Mutations in a 76-residue minibinder against FlgA

The binder covers a surface built mostly of β-strands on the flagella basal body P-ring formation protein FlgA. Its first strand pairs with an exposed target strand, while its fourth helix lies across the neighbouring sheet. All structures and binding effects described here are computed, with no experimental measurement behind them.

Target sequence: MRWPALLLLTLPIAAHAAPAQLVVSVASGAHETVTYRYPLEAVKQELDLRESARYDVALKDKATGRDVCREAQYKTGLLLTLRPLAANGSGSQSVEVVGQVSELASLTDGAKLSCGTNQEISLAHRAFSDTVVVEQNRSRAIVIDGQHTVILKMQ

Starting binder: SAIIMDVDEEEVVREFEKIANSKNKEIREKAQRVEEILQNNGDKREVRKLLMELGKILTPEQFLYLKIYILLAMFQ

Folding the sequences together gives this model.
């Protein structure tokens, strides 16, 4: 009926009060795609998609002359930092994006000590920083080294 | 190096449809299977496997559109 339909229309309008979100989806080669949802606040969000691995450290303590051996860790992959900036009233969202890709360049045996062999590690890091504008109902893509694809969308 | 680009969802769908209608039987069948799984909210592990297989035979540009298509479906 026409009059009851007017009352029902008011209910859908009230549902439009839900907070907007920045939605981030990431695909990284063979790894599972993931989706993150963030409120639109000027708060930095860190997405650490790196993987940890172990290597051996063997060092002679200069003060005592004794050998010290321990396990150390390194991380490879994507580290992404996203910070939504304050809205400027244009219906778009600016997002500060800082990213780093870390790769193992070399891992070789070095000095042999009484407790173990030192491994010499070299990592390669590539960084980028930019401000990305995400418009309502539009998506932006960030493609990193042909391996990582990040989609930003405002919902 | 990072490349930032606009995503035109209609363009992504159109470019995916070209892949799914490829004259190459392997490309066509695998891309159609991806579409079927995504439309039926099916097993995302099979989508990942198909993505890896298609990545070996698609051009870099086609593969980028395929990845974006799959990611857009994840928003739904």
């Amino acid at each position: 009926m026409r009059w009851p339909a007017l009352l029902l229309l008011t209910l859908p309008i009230a549902a439009h009060a839900a907070p907007a979100q920045l939605v981030v989806s990431v695909a990284s080669g063979a790894h599972e795609t993931v989706t993150y949802r963030y409120p639109l606040e000027a708060v930095k969000q860190e997405l650490d998609l790196r993987e940890s691995a172990r290597y051996d450290v063997a060092l002679k303590d200069k003060a005592t002359g004794r050998d010290v051996c321990r396990e150390a860790q390194y991380k490879t992959g994507l580290l992404l930092t996203l910070r939504p900036l304050a809205a400027n009233g244009s219906g778009s969202q600016s997002v500060e994006v800082v990213g780093q890709v870390s790769e193992l360049a070399s891992l070789t045996d070095g000095a042999k000590l009484s407790c173990g062999t030192n491994q010499e590690i070299s990592l390669a890091h590539r960084a980028f920083s930019d401000t990305v504008v995400v418009e309502q109902n539009r998506s932006r893509a960030i493609v990193i080294d042909g391996q990582h694809t990040v989609i930003l969308k405002m919902q | 190096s990072a490349i930032i680009m606009d995503v035109d969802e209609e363009e992504v769908v159109r470019e995916f449809e070209k892949i799914a209608n490829s004259k190459n039987k392997e490309i066509r069948e695998k891309a159609q299977r991806v579409e079927e799984i995504l439309q039926n909210n099916g097993d995302k592990r099979e989508v990942r496997k198909l993505l890896m297989e298609l990545g070996k035979i698609l051009t870099p540009e086609q593969f980028l559109y395929l990845k974006i298509y799959i990611l857009l479906a994840m928003f739904q």

Every mutation is in the binder, and each mutant is compared with the parent, the best design up to that point.

Predicted affinity for the L71A mutant goes down. In the parent, L71 on the fourth helix rests against target S25, A27, T33, T149 and I151. Alanine probably leaves this patch underfilled, although the mutant cannot be placed reliably on the target.

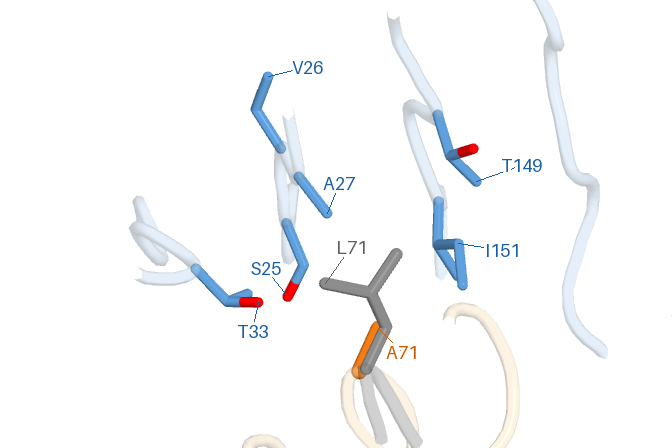
L71A near target S25, A27, T33, T149 and I151, with the old side chain gray, the new one orange and target residues blue. In every panel, a dashed line is a polar contact in that particular model; some don't hold up in repeat predictions, and the text doesn't count them.

In a word, the prediction for S1L+L71F is worse. The parent's N-terminal S1 hydrogen-bonds through its backbone to target D145, but the mutant gives no trustworthy complex for comparison. An aromatic ring may be too bulky at position 71, though its effect cannot be separated from that of S1L.

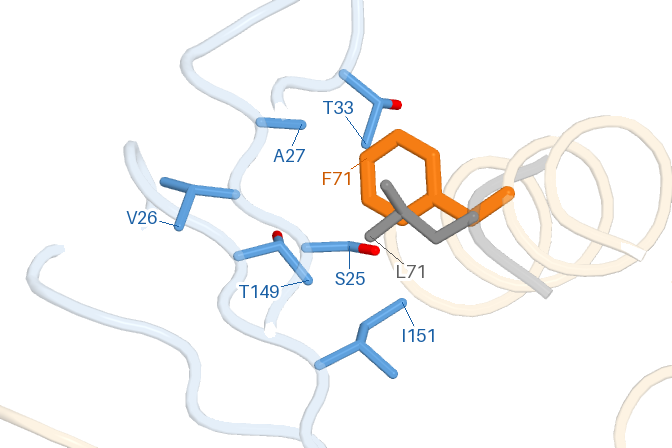
L71F near target S25, A27, T33, T149 and I151.

Modelled binding, given I3E, stays about level. Both residues hold the binder's first strand to target V143 by a backbone hydrogen bond, which plausibly depends little on the side chain.

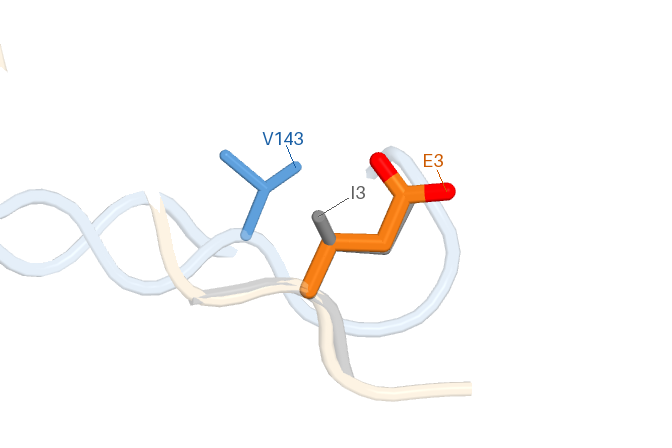
I3E beside target V143.

The sequence containing A2V is predicted to bind more tightly. A2, in the first strand, touches target F128, and valine reaches target I144 as well. The gain probably comes from burying more hydrophobic surface with a residue well suited to β-strands. A2V joins the parent.

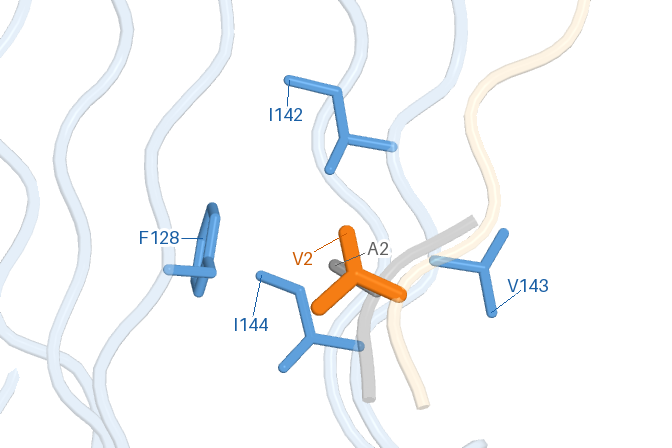
A2V with target F128, I142, V143 and I144.

When it comes to I3V+M74T, computed binding stays roughly where it was. V3 keeps the backbone bond to target V143. On the fourth helix, M74 trades its packing against target T33 for a threonine hydrogen bond to target T35, possibly an even exchange. Neither mutation is kept.

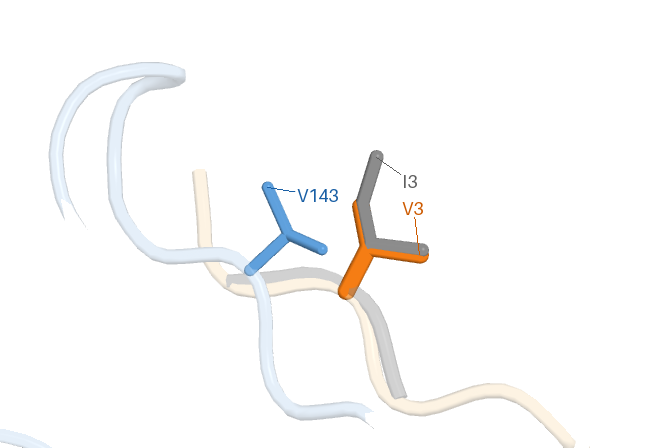
I3V beside target V143.

Predicted affinity for the F75M mutant goes up sharply. Near the end of the fourth helix, methionine retains the contacts of phenylalanine with target V23, S25, I151 and K153, and its backbone gains a hydrogen bond to target R37. A flexible side chain may let the helix end settle better than a rigid ring does. F75M is carried forward with A2V.

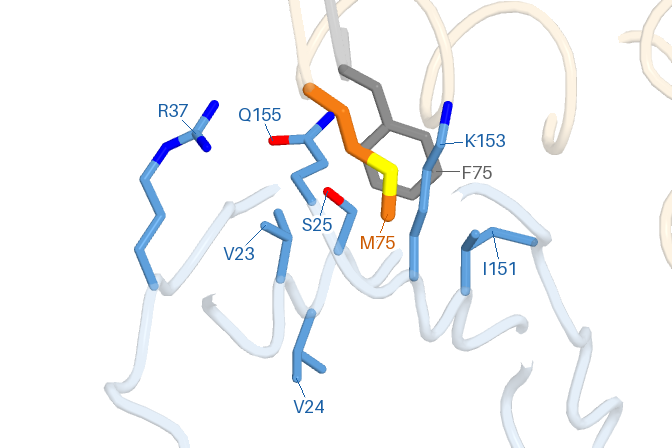
F75M among target V23, S25, R37, I151 and K153.

For L71I, the predicted verdict is worse. Isoleucine still meets target A27, T33, T149 and I151 but loses S25 and V26. Together with the alanine result, this suggests that the site needs the reach and shape of leucine, and that hydrophobicity alone is insufficient.

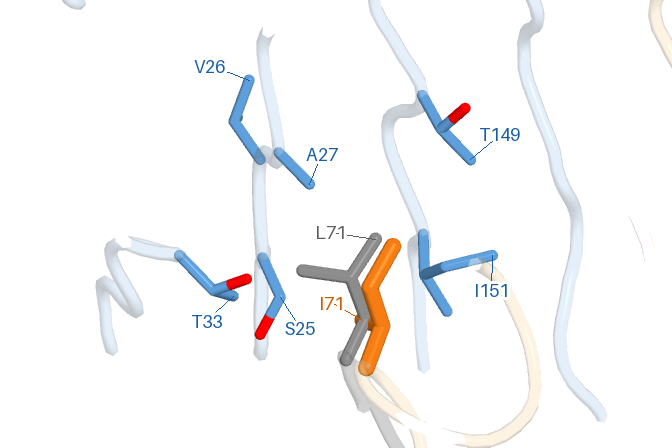
L71I with target S25, V26, A27, T33, T149 and I151.

Given E9K, modelled binding drops. E9, on the first helix, forms a salt bridge with target K153 and a hydrogen bond to target S139. Lysine makes no lasting contact in their place, and its positive charge is probably unwelcome near K153.

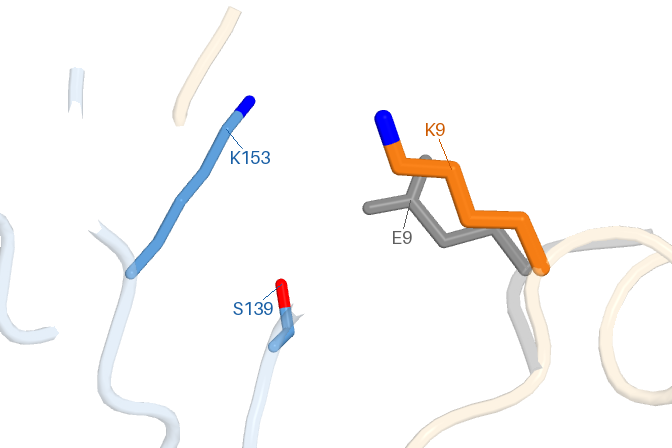
E9K near target S139 and K153.

The sequence containing L72F is expected to bind far more loosely. L72, on the fourth helix, only grazes target S139 and I151, whereas phenylalanine presses against both. Added contact does not itself explain the loss, though the ring may crowd the space between helix and target.

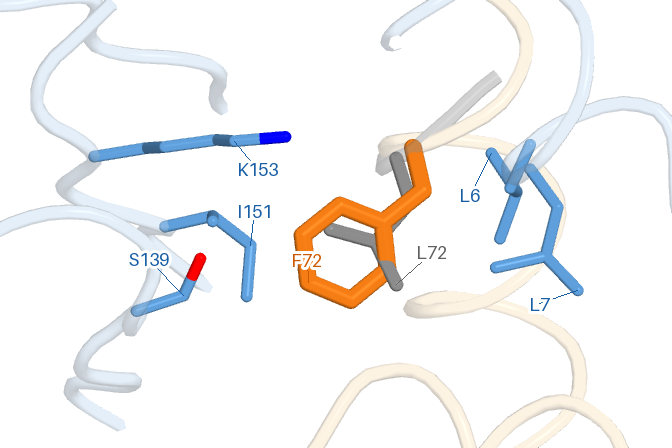
L72F near target S139, I151 and K153.

With I3L, predicted binding remains about where it was. The backbone bond to target V143 persists, as it does with glutamate and valine, again suggesting that the main chain does the work here.

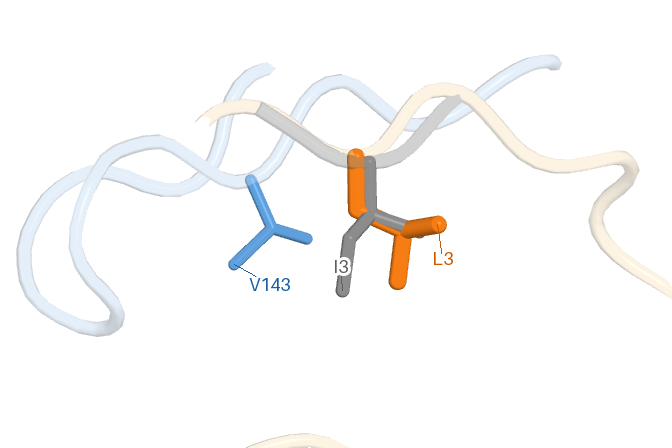
I3L beside target V143.

Predicted affinity for the Q39F mutant stays much the same. Q39, on the second helix, hydrogen-bonds to the backbone of target W3, and phenylalanine finds no stable partner. That bond lies outside the main site and appears to contribute little.

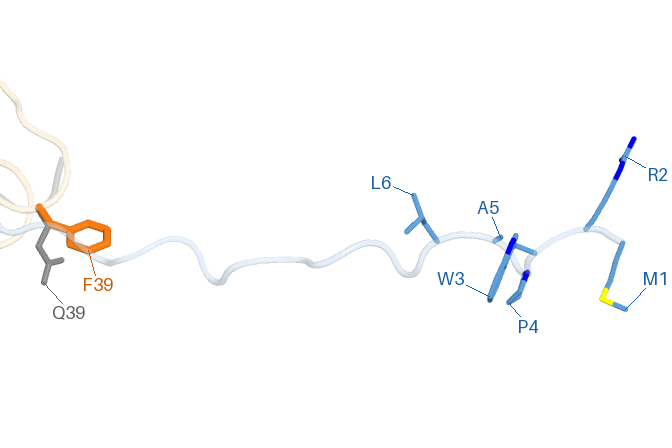
Q39F near target residues M1 to L6, including W3.

Summed up in a word, L64H is predicted to be neutral. Leucine on the fourth helix lies against target V143, which histidine only brushes. This contact seems to tolerate loosening, and the parent keeps L64.

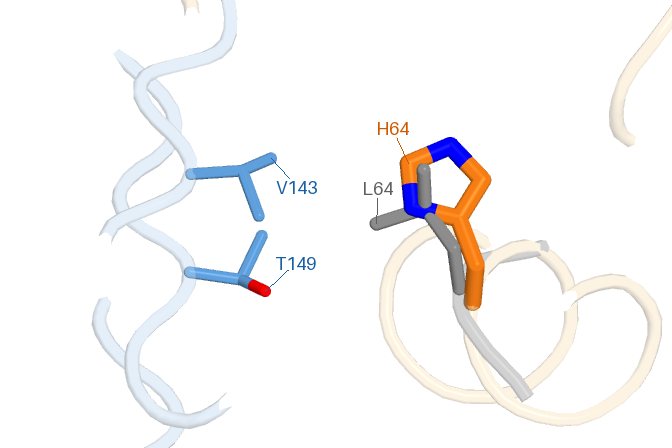
L64H with target V143 and T149.

Computed binding, given I4V, holds roughly level. The shorter strand residue loses target D130 but still meets target V132 and I142, so the two hydrophobic partners are probably the more relevant ones.

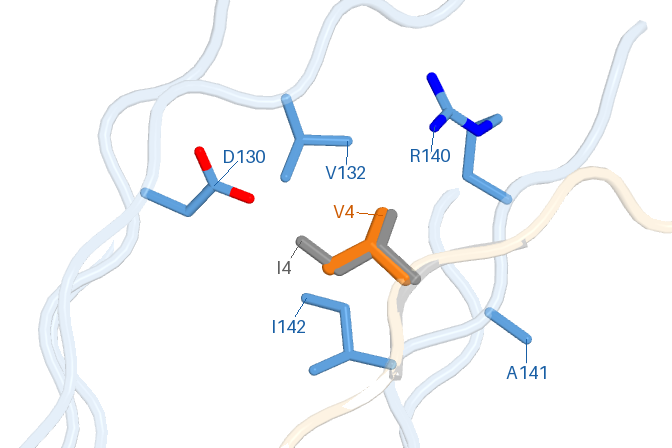
I4V with target D130, V132 and I142.

The sequence containing R48A+K67S is modelled to bind more tightly. On the third helix, R48 hydrogen-bonds to the backbone of target A30 and leans on E32, whereas alanine only skims target G29 to T33. On the fourth helix, K67 contacts target A27, while serine contacts T149. Binder M74 also gains target V34, and binder L71 loses target T33. Removing two long, positively charged side chains may let the helices seat better, but neither mutation can be credited alone. Both enter the parent.

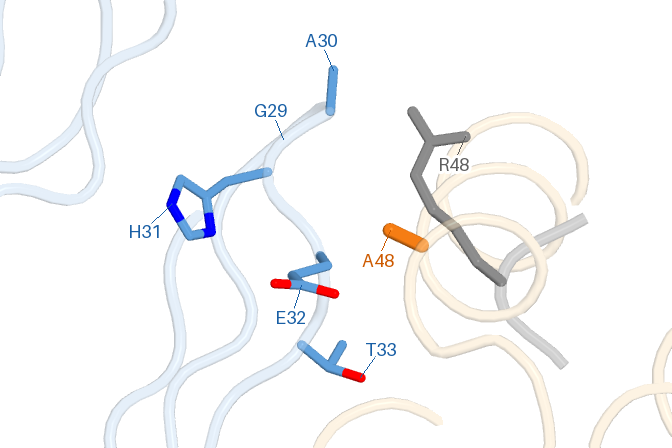
R48A beside target G29, A30, H31, E32 and T33.

As for S1T+M5R, predicted binding gets far worse. The backbone bonds from position 1 to target D145 and from position 5 to target A141 survive, and binder L71 regains target T33. Arginine, however, loses the packing of methionine against A141. Placing a charge at this nonpolar strand contact is a plausible cause, but S1T may contribute.

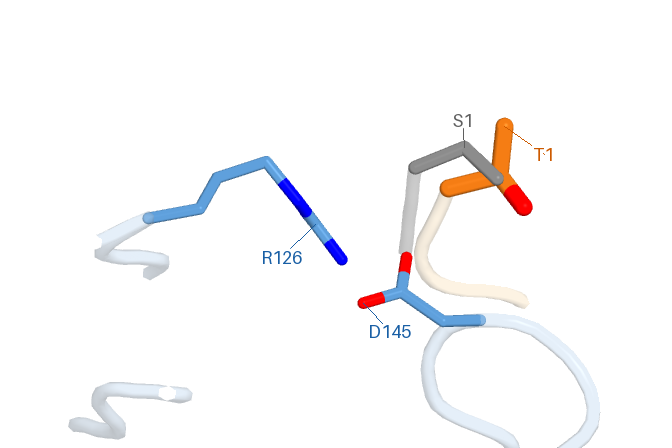
S1T near target R126 and D145.

Predicted affinity for the V7I mutant goes down. V7, in the loop after the first strand, shares a backbone hydrogen bond with target S139 and nestles against S139, R140 and A141. Isoleucine keeps all of these and adds target I151, which binder L72 now also contacts. No lost contact accounts for the decline, although crowding is possible, as with L72F.

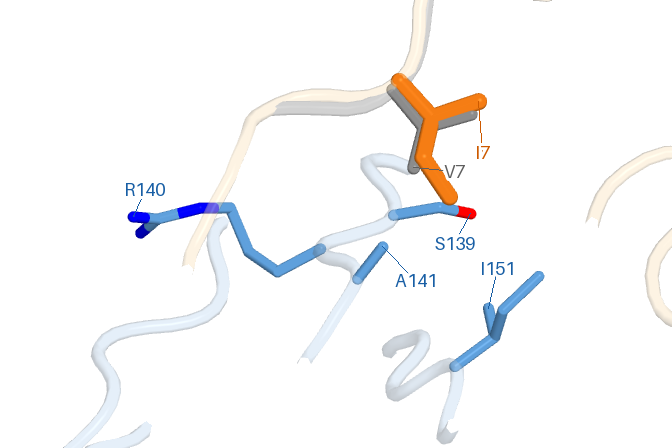
V7I with target S139, R140, A141 and I151.

The best design overall is A2V+R48A+K67S+F75M. It is predicted to bind far better than the starting binder, and its interface is modelled with confidence.

Final binder: SVIIMDVDEEEVVREFEKIANSKNKEIREKAQRVEEILQNNGDKREVAKLLMELGKILTPEQFLYLSIYILLAMMQ

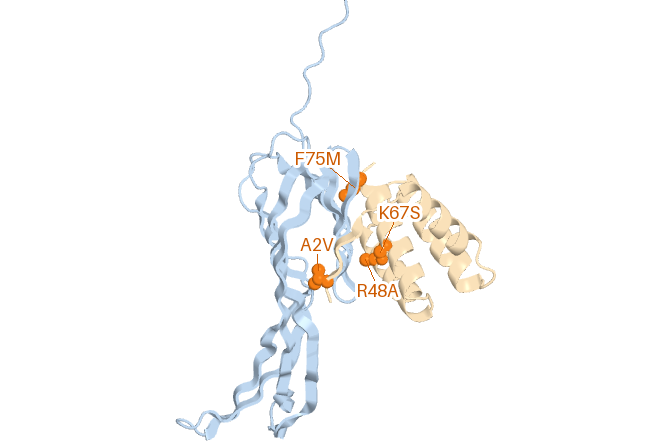
The final complex, with the target pale blue, the binder pale orange and side chains that differ from the start as orange spheres.

The predictions favor a binder whose residues 1, 3, 5 and 7 pair through the backbone with target D145, V143, A141 and S139. Along this stretch they favor valine at position 2 to reach target F128 and I144, isoleucine or valine at 4, valine at 7 and probably a nonpolar residue such as methionine at 5. Position 3 accepts varied side chains. Acidic binder residues D6 and E9 complement target R140 and K153, although only E9 is tested.

On the fourth helix, the predictions favor leucine at 71 and methionine at 75 over the patch around target S25 and I151. Small residues at binder positions 48 and 67 are favored as a pair, while 39 and 64 tolerate the substitutions tried. The changes to avoid are shrinking or reshaping L71, reversing the charge at 9, adding bulk at 7 or 72 and, probably, putting arginine at 5.